# Designing a minibinder for an IrrE N-terminal-like domain

The target is an IrrE N-terminal-like domain-containing protein from an unclassified Curtobacterium.

Target sequence: MTVADDIQASAQAAITRLELSAARRDLAGLVSCVATVYGKPIDIKAIPAEHQLKATGLWVDFPDRGVVLYRSTDPVAYQRFSVLHELGHIVAGHSGCDLLPDEAVGPVAGARTVRKRIPNTDVPTDSISMETFEELVAEETAYEFLRWLVTRPTNPAEDAFA

Starting binder: MKDTFEAKLIDVNGKEYDLEMARDMFNVVIYLLKNKYGKKESDEDFLISILEKIEEEEDEEDEEEDSLFLLLRPIGKKKEYKVNFNKLMN

Predicted starting complex, target first:
């Protein structure tokens, strides 16, 4: 079994849990579905330009809510992908960061290891770390979110970050 | 599924973004194009044909100030293709 096969299966399992067929087909609808599976509300927040987050996105898993952070200085298209990547972690049941987001960008260094991606997925699954596998699953799940979002009829009022 | 393209990510002002971001957006583009036009996995010729179709429509666009572009050149070829993420995501 290769990494590619296993990440596809894991991403599909995560998507199935969301039951997106009944959801409003926009980012707000997606977040609502993810929050339901997660069991907590989700706040999505931009990190101000004066901060330098090394990770392109971060999920902080508080006892009573999830916070998904993205860099306000990244291109809008990339900001959207970064958010979807973190939502992928949440729906897959991965572990979030325990750090409070208000202290500093630097203390989230541990979160960067969760976002590493390997360039080659034709290898056996047991040849990579669990953290690397989880990043690939989150990324694949984010691709499925993008597919679901872009195949809907036009709804300009629902442009999530505009 | 080796690197079959040289990729750069730029905005309307020509600012080039780092390689990691370019790679992430390349993977997004490949995924979306395969989903839209069919699921021929590692077929470079199919992907080039899609890029040719996109290029035929390139001059009709109102590029917005926040438009993001992926520049793709197949390894060993001179031709470079430009993909507008704002159009692809809509």
């Amino acid at each position: 079994m290769t990494v590619a096969d296993d990440i596809q299966a894991s991403a599909q399992a995560a998507i199935t849990r969301l039951e997106l067929s009944a959801a409003r087909r926009d980012l707000a609808g997606l977040v609502s579905c993810v929050a339901t599976v997660y069991g907590k509300p989700i706040d999505i927040k931009a990190i101000p330009a004066e901060h330098q987050l090394k990770a392109t996105g971060l999920w902080v898993d508080f006892p009573d809510r999830g916070v998904v952070l993205y860099r306000s200085t990244d291109p809008v298209a990339y900001q959207r992908f970064s958010v979807l990547h973190e939502l992928g972690h949440i729906v897959a049941g991965h572990s979030g960061c325990d750090l409070l987001p208000d202290e500093a960008v630097g203390p989230v260094a541990g979160a960067r290891t969760v976002r590493k991606r390997i360039p080659n997925t034709d290898v056996p699954t047991d040849s990579i770390s669990m953290e690397t596998f989880e990043e690939l699953v989150a990324e694949e799940t984010a691709y499925e979110f993008l597919r679901w979002l872009v195949t809907r009829p036009t709804n300009p009022a629902e442009d999530a970050f505009a | 599924m080796k690197d079959t393209f040289e990729a750069k990510l730029i905005d309307v002002n020509g600012k080039e973004y780092d390689l990691e971001m370019a790679r992430d957006m390349f993977n997004v583009v490949i995924y979306l194009l395969k989903n839209k036009y069919g699921k021929k996995e590692s077929d470079e010729d199919f992907l080039i044909s899609i890029l040719e179709k996109i290029e035929e429509e390139e001059d009709e666009e109102d590029e917005e100030e926040d438009s993001l572009f992926l520049l793709l050149r197949p390894i060993g070829k001179k031709k470079e293709y430009k993909v507008n993420f704002n159009k692809l995501m809509n």

Every structure and effect below is a computed prediction, with no experiment to confirm it.

## Step 1: K36R and E63V

With K36R and E63V in the binder, predicted binding is stronger. Neither position, in helix 1 and a loop respectively, keeps contact with the target before or after, so the interface offers no explanation. This design becomes the current lead.

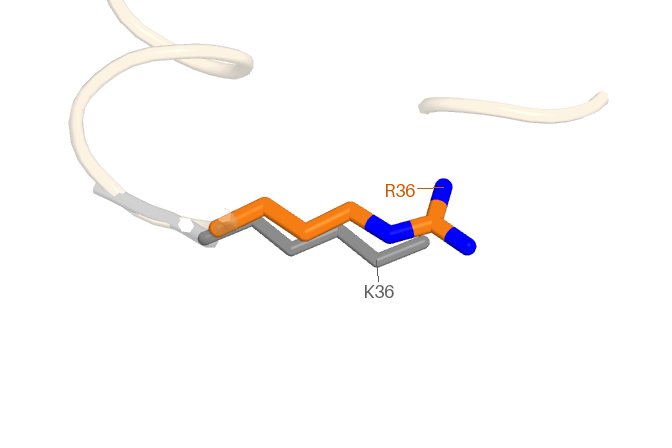
K36R has no target residue close enough to draw; close-ups show old side chains in gray, new ones in orange and target residues in blue. Each close-up shows one of several predicted models, with close polar atoms joined by dashes; the text counts only contacts that most of the models share.

## Step 2: N35D and E41P

This pair is expected to hurt and is dropped. In helix 1, D35 keeps the asparagine's packing against the target's R147 and adds a salt bridge, which looks attractive. However, the binder shifts position, and the proline could contribute by constraining a loop away from the interface.

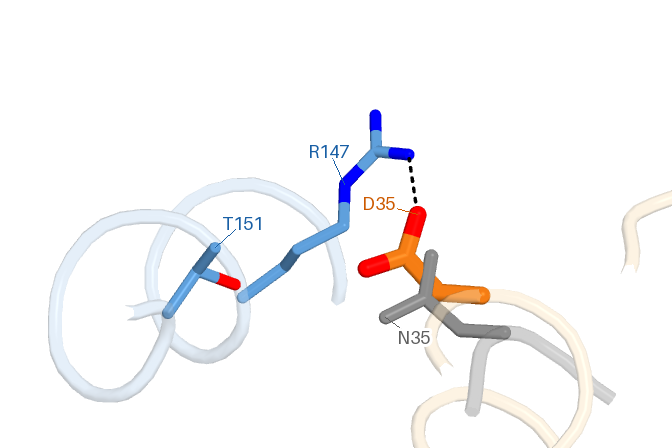
N35D with the target's R147 and T151.

## Step 3: R23Y and F85P

Predicted binding is essentially unchanged by R23Y and F85P, so the current lead stays. Position 23 in helix 1 goes from grazing the target's N120, T121 and D122 to grazing R117. In helix 3, proline loosens position 85's contact with the target's A77, but the binder moves and its M25 and M89 reach that alanine, perhaps compensating.

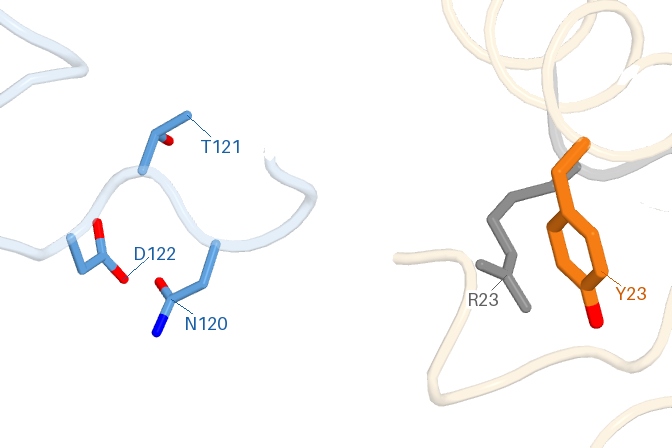
R23Y with the target's N120, T121 and D122.

## Step 4: V28E and M89L

Predicted binding is much weaker with V28E and M89L, and both are discarded. No reliable bound arrangement emerges, so only the old contacts offer clues. V28, in helix 1, sits against the target's F81, Y143 and L146, a hydrophobic patch likely to disfavor a charge. M89, in helix 3, leans on the target's R80 and L146, so its replacement may matter too.

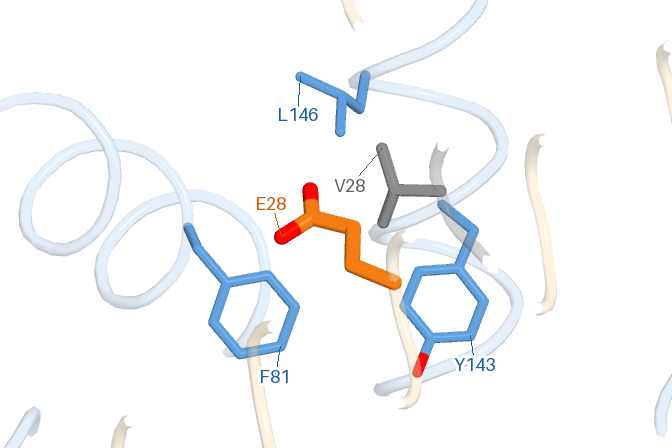
V28E with the target's F81, Y143 and L146.

## Step 5: N35D and N84D

Pairing N35D with N84D reduces predicted binding, and neither is kept. The salt bridge to the target's R147 forms again, while position 84 in strand 3 stays out of contact. Two losses make N35D a suspect, though it is never tested alone. An added salt bridge guarantees no gain.

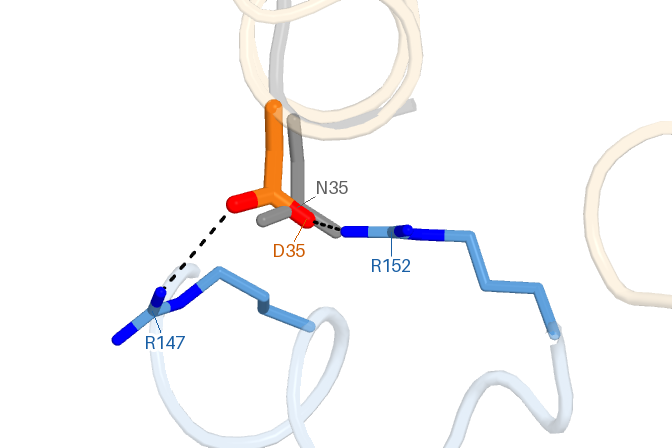
N35D with the target's R147 and R152, the old binder overlaid on the new pose.

## Step 6: Y31N and L88F

These substitutions are expected to hurt and are set aside. In helix 1, N31 still touches the target's Y143 but exchanges the tyrosine's hydrogen bond to E144 for one to R147. F88, in helix 3, loses the leucine's faint contact with the target's V150. Less nonpolar contact at either position could be the cause.

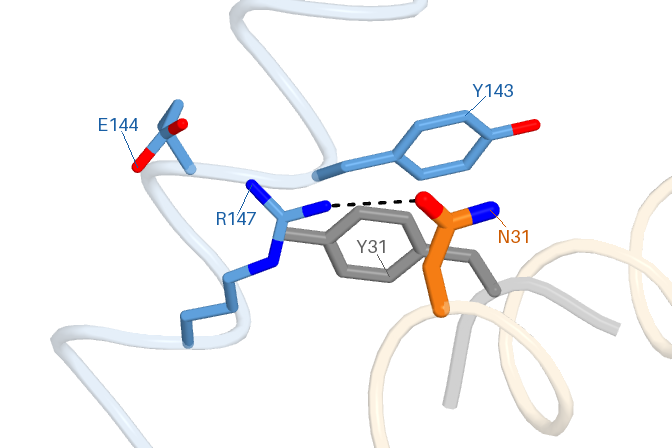
Y31N with the target's Y143, E144 and R147.

## Step 7: D59E and F85M

D59E and F85M improve predicted binding and join the current lead. Position 59, in helix 2, makes no lasting target contact. M85 only brushes the target's A77, where phenylalanine rested against it, but the binder's L68 and M89 now reach A77 and its L32 reaches R147. The flexible methionine may let other residues settle closer, although D59E could share the credit.

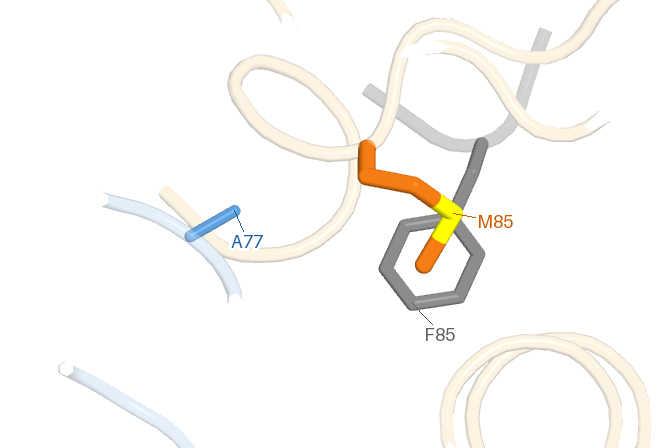
F85M with the target's A77.

## Step 8: K2M and M85K

Predicted binding falls sharply with K2M and M85K, leaving the current lead in place. The loop residue K2 hydrogen-bonds to the backbone of the target's P119, and methionine loses that link. K85 still brushes the target's A77 but brings a charge beside a nonpolar side chain, and the binder's L68 loses its contact there. Either change could be costly.

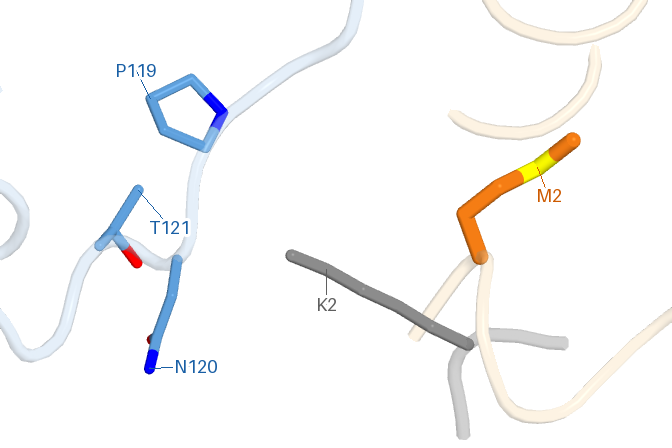
K2M with the target's P119, N120 and T121.

## Step 9: V28E and E57D

This combination is expected to hurt greatly and is rejected. E28 occupies the valine's place against the target's F81, Y143 and L146, with no salt bridge to offset the likely cost of shielding its charge from water. That fits step 4, although E57D, out of contact in helix 2, may also contribute.

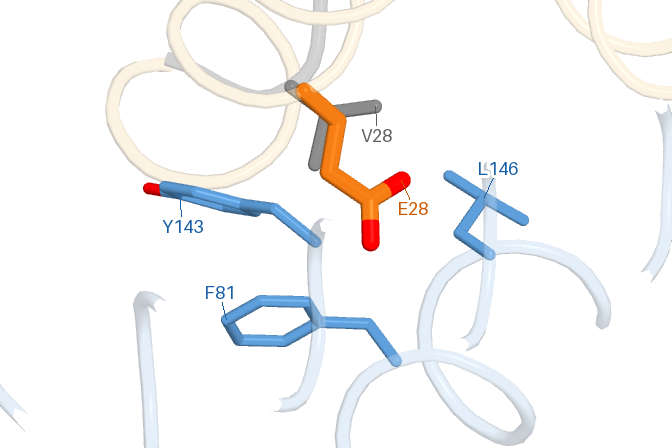
V28E against the target's F81, Y143 and L146.

## Step 10: L32R, Y37I and N86H

Together these make predicted binding far weaker, and none is retained. In helix 1, R32 gives up the leucine's packing on the target's L146 and R147 for contact with V150 and a salt bridge to E158, and the binder shifts. Losing that hydrophobic fit is a plausible cause. Position 37 stays clear of the target, while position 86 in helix 3 stops grazing its A77.

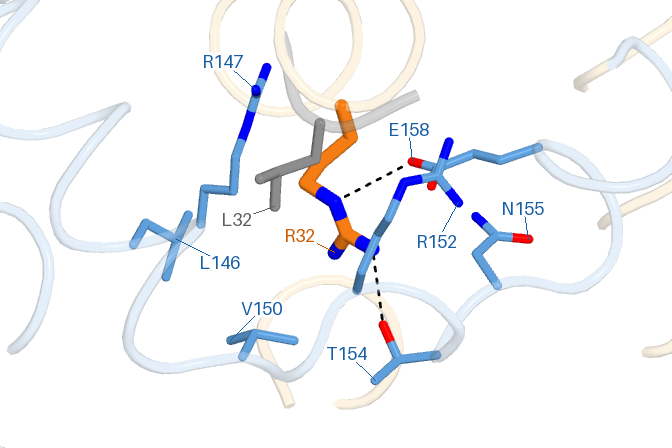
L32R with the target's L146, R147, V150, R152, T154, N155 and E158.

## Step 11: E57D and L88G

Predicted binding is greatly reduced by E57D and L88G, so both go. Glycine removes a light touch on the target's V150 and may loosen helix 3, whose M89 leaves the target's A77. Aspartate also suits helices less well than glutamate, and E57D now appears in two large losses, so it cannot be cleared.

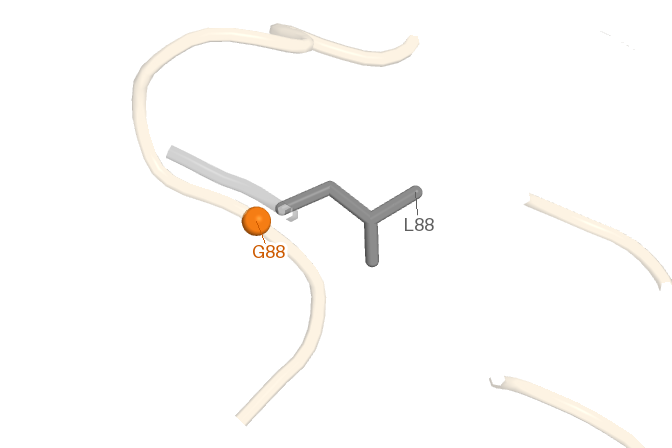
L88G, with no target residue close enough to draw.

## Step 12: M21Y and L88I

M21Y and L88I leave predicted binding about the same and are not adopted. In helix 1, Y21 keeps the methionine's packing on the target's D74 and Y78 and adds hydrogen bonds to R71 and D74. I88 preserves the light touch on the target's V150. The new bonds bring no net gain, perhaps because they replace bonds to water.

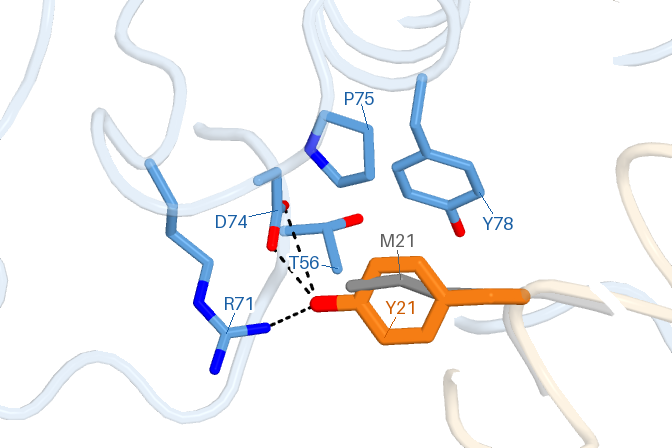
M21Y with the target's T56, R71, D74, P75 and Y78.

## Step 13: E44P, L71I and I75K

This trio is expected to help and enters the current lead. The positions lie in helix 2, strand 2 and a loop, all without lasting target contact before or after. The binder's E20 gains packing on the target's P119, while its N90 loses a backbone hydrogen bond to R152. Any benefit is presumably indirect.

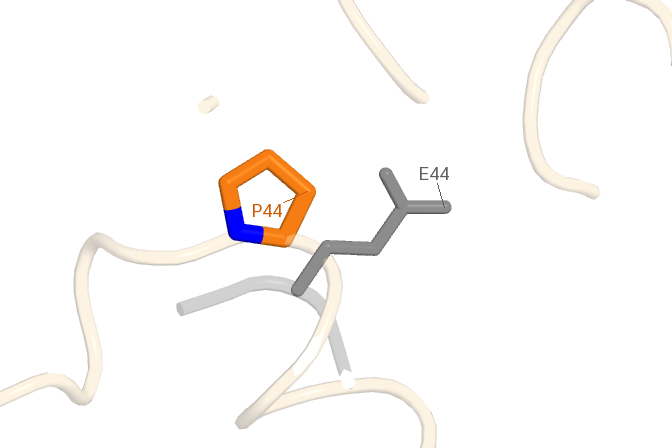
E44P, with no target residue close enough to draw.

## Step 14: D18P and Y31V

Predicted binding is stronger with D18P and Y31V, and both are carried forward. V31 gives up the tyrosine's packing and hydrogen bond with the target's E144 and lies against Y143 and R147. That bond thus appears dispensable, and comparison with step 6 suggests nonpolar character matters more. P18 makes no steady contact but may help by stiffening its loop.

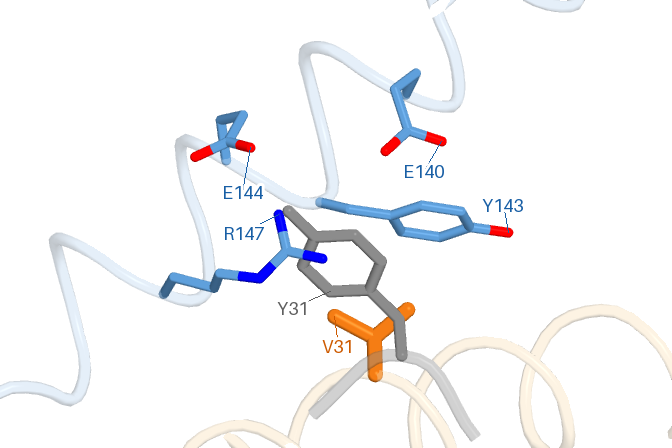
Y31V with the target's E140, Y143, E144 and R147.

## Step 15: M21Q, D24E and L32I

These helix 1 substitutions are expected to hurt badly and are dropped. Q21 still touches the target's Y78. The longer E24 keeps its hydrogen bond to Y78 and escapes the like charge of the target's E139, but loses the R117 salt bridge and F81 packing. I32 loses contact with the target's L146. Even conservative swaps seem able to spoil the fit, though the blame cannot be divided.

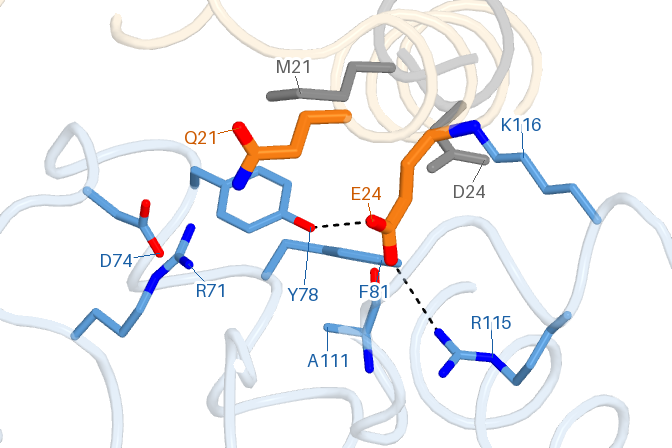
D24E and M21Q with the target's R71, D74, Y78, F81, A111, R115 and K116.

## What the target wants from a binder

The best design comes from step 14, with much stronger predicted binding than the start and a confidently modelled interface. It carries D18P, Y31V, K36R, E44P, D59E, E63V, L71I, I75K and F85M.

Final binder: MKDTFEAKLIDVNGKEYPLEMARDMFNVVIVLLKNRYGKKESDPDFLISILEKIEEEEEEEDVEEDSLFLILRPKGKKKEYKVNMNKLMN

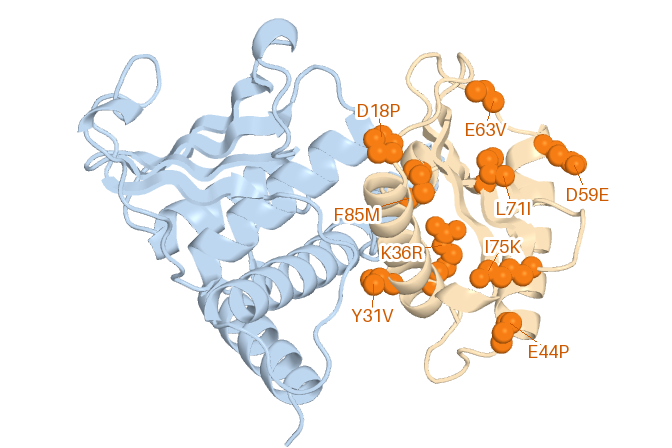
The final complex, with the target in pale blue, the binder in pale orange and side chains that differ from the start as orange spheres.

The predictions favor a largely nonpolar face on binder helix 1. M21 and M25 cover the target's Y78, M25 and V28 meet F81, V28 and L32 meet L146, and V31 lies against Y143 and R147. Among the polar binder residues, they favor keeping D24, which bonds to the target's Y78 and R117, and a neutral N35 beside R147.

Outside that helix, the binder's Y17 and L68 supply hydrophobic contact with the target's P75, while its M89 spans A77, R80 and F81. Binder position 21 appears to accept tyrosine, and position 88 leucine or isoleucine.

The predictions argue against charges at binder positions 28, 32 and 85, glycine at 88, and changes that cost D24 or L32 their contacts. Extra salt bridges and hydrogen bonds do not reliably pay off, while some gains come without changing any contact residue. Because every step combines substitutions, each preference remains an inference.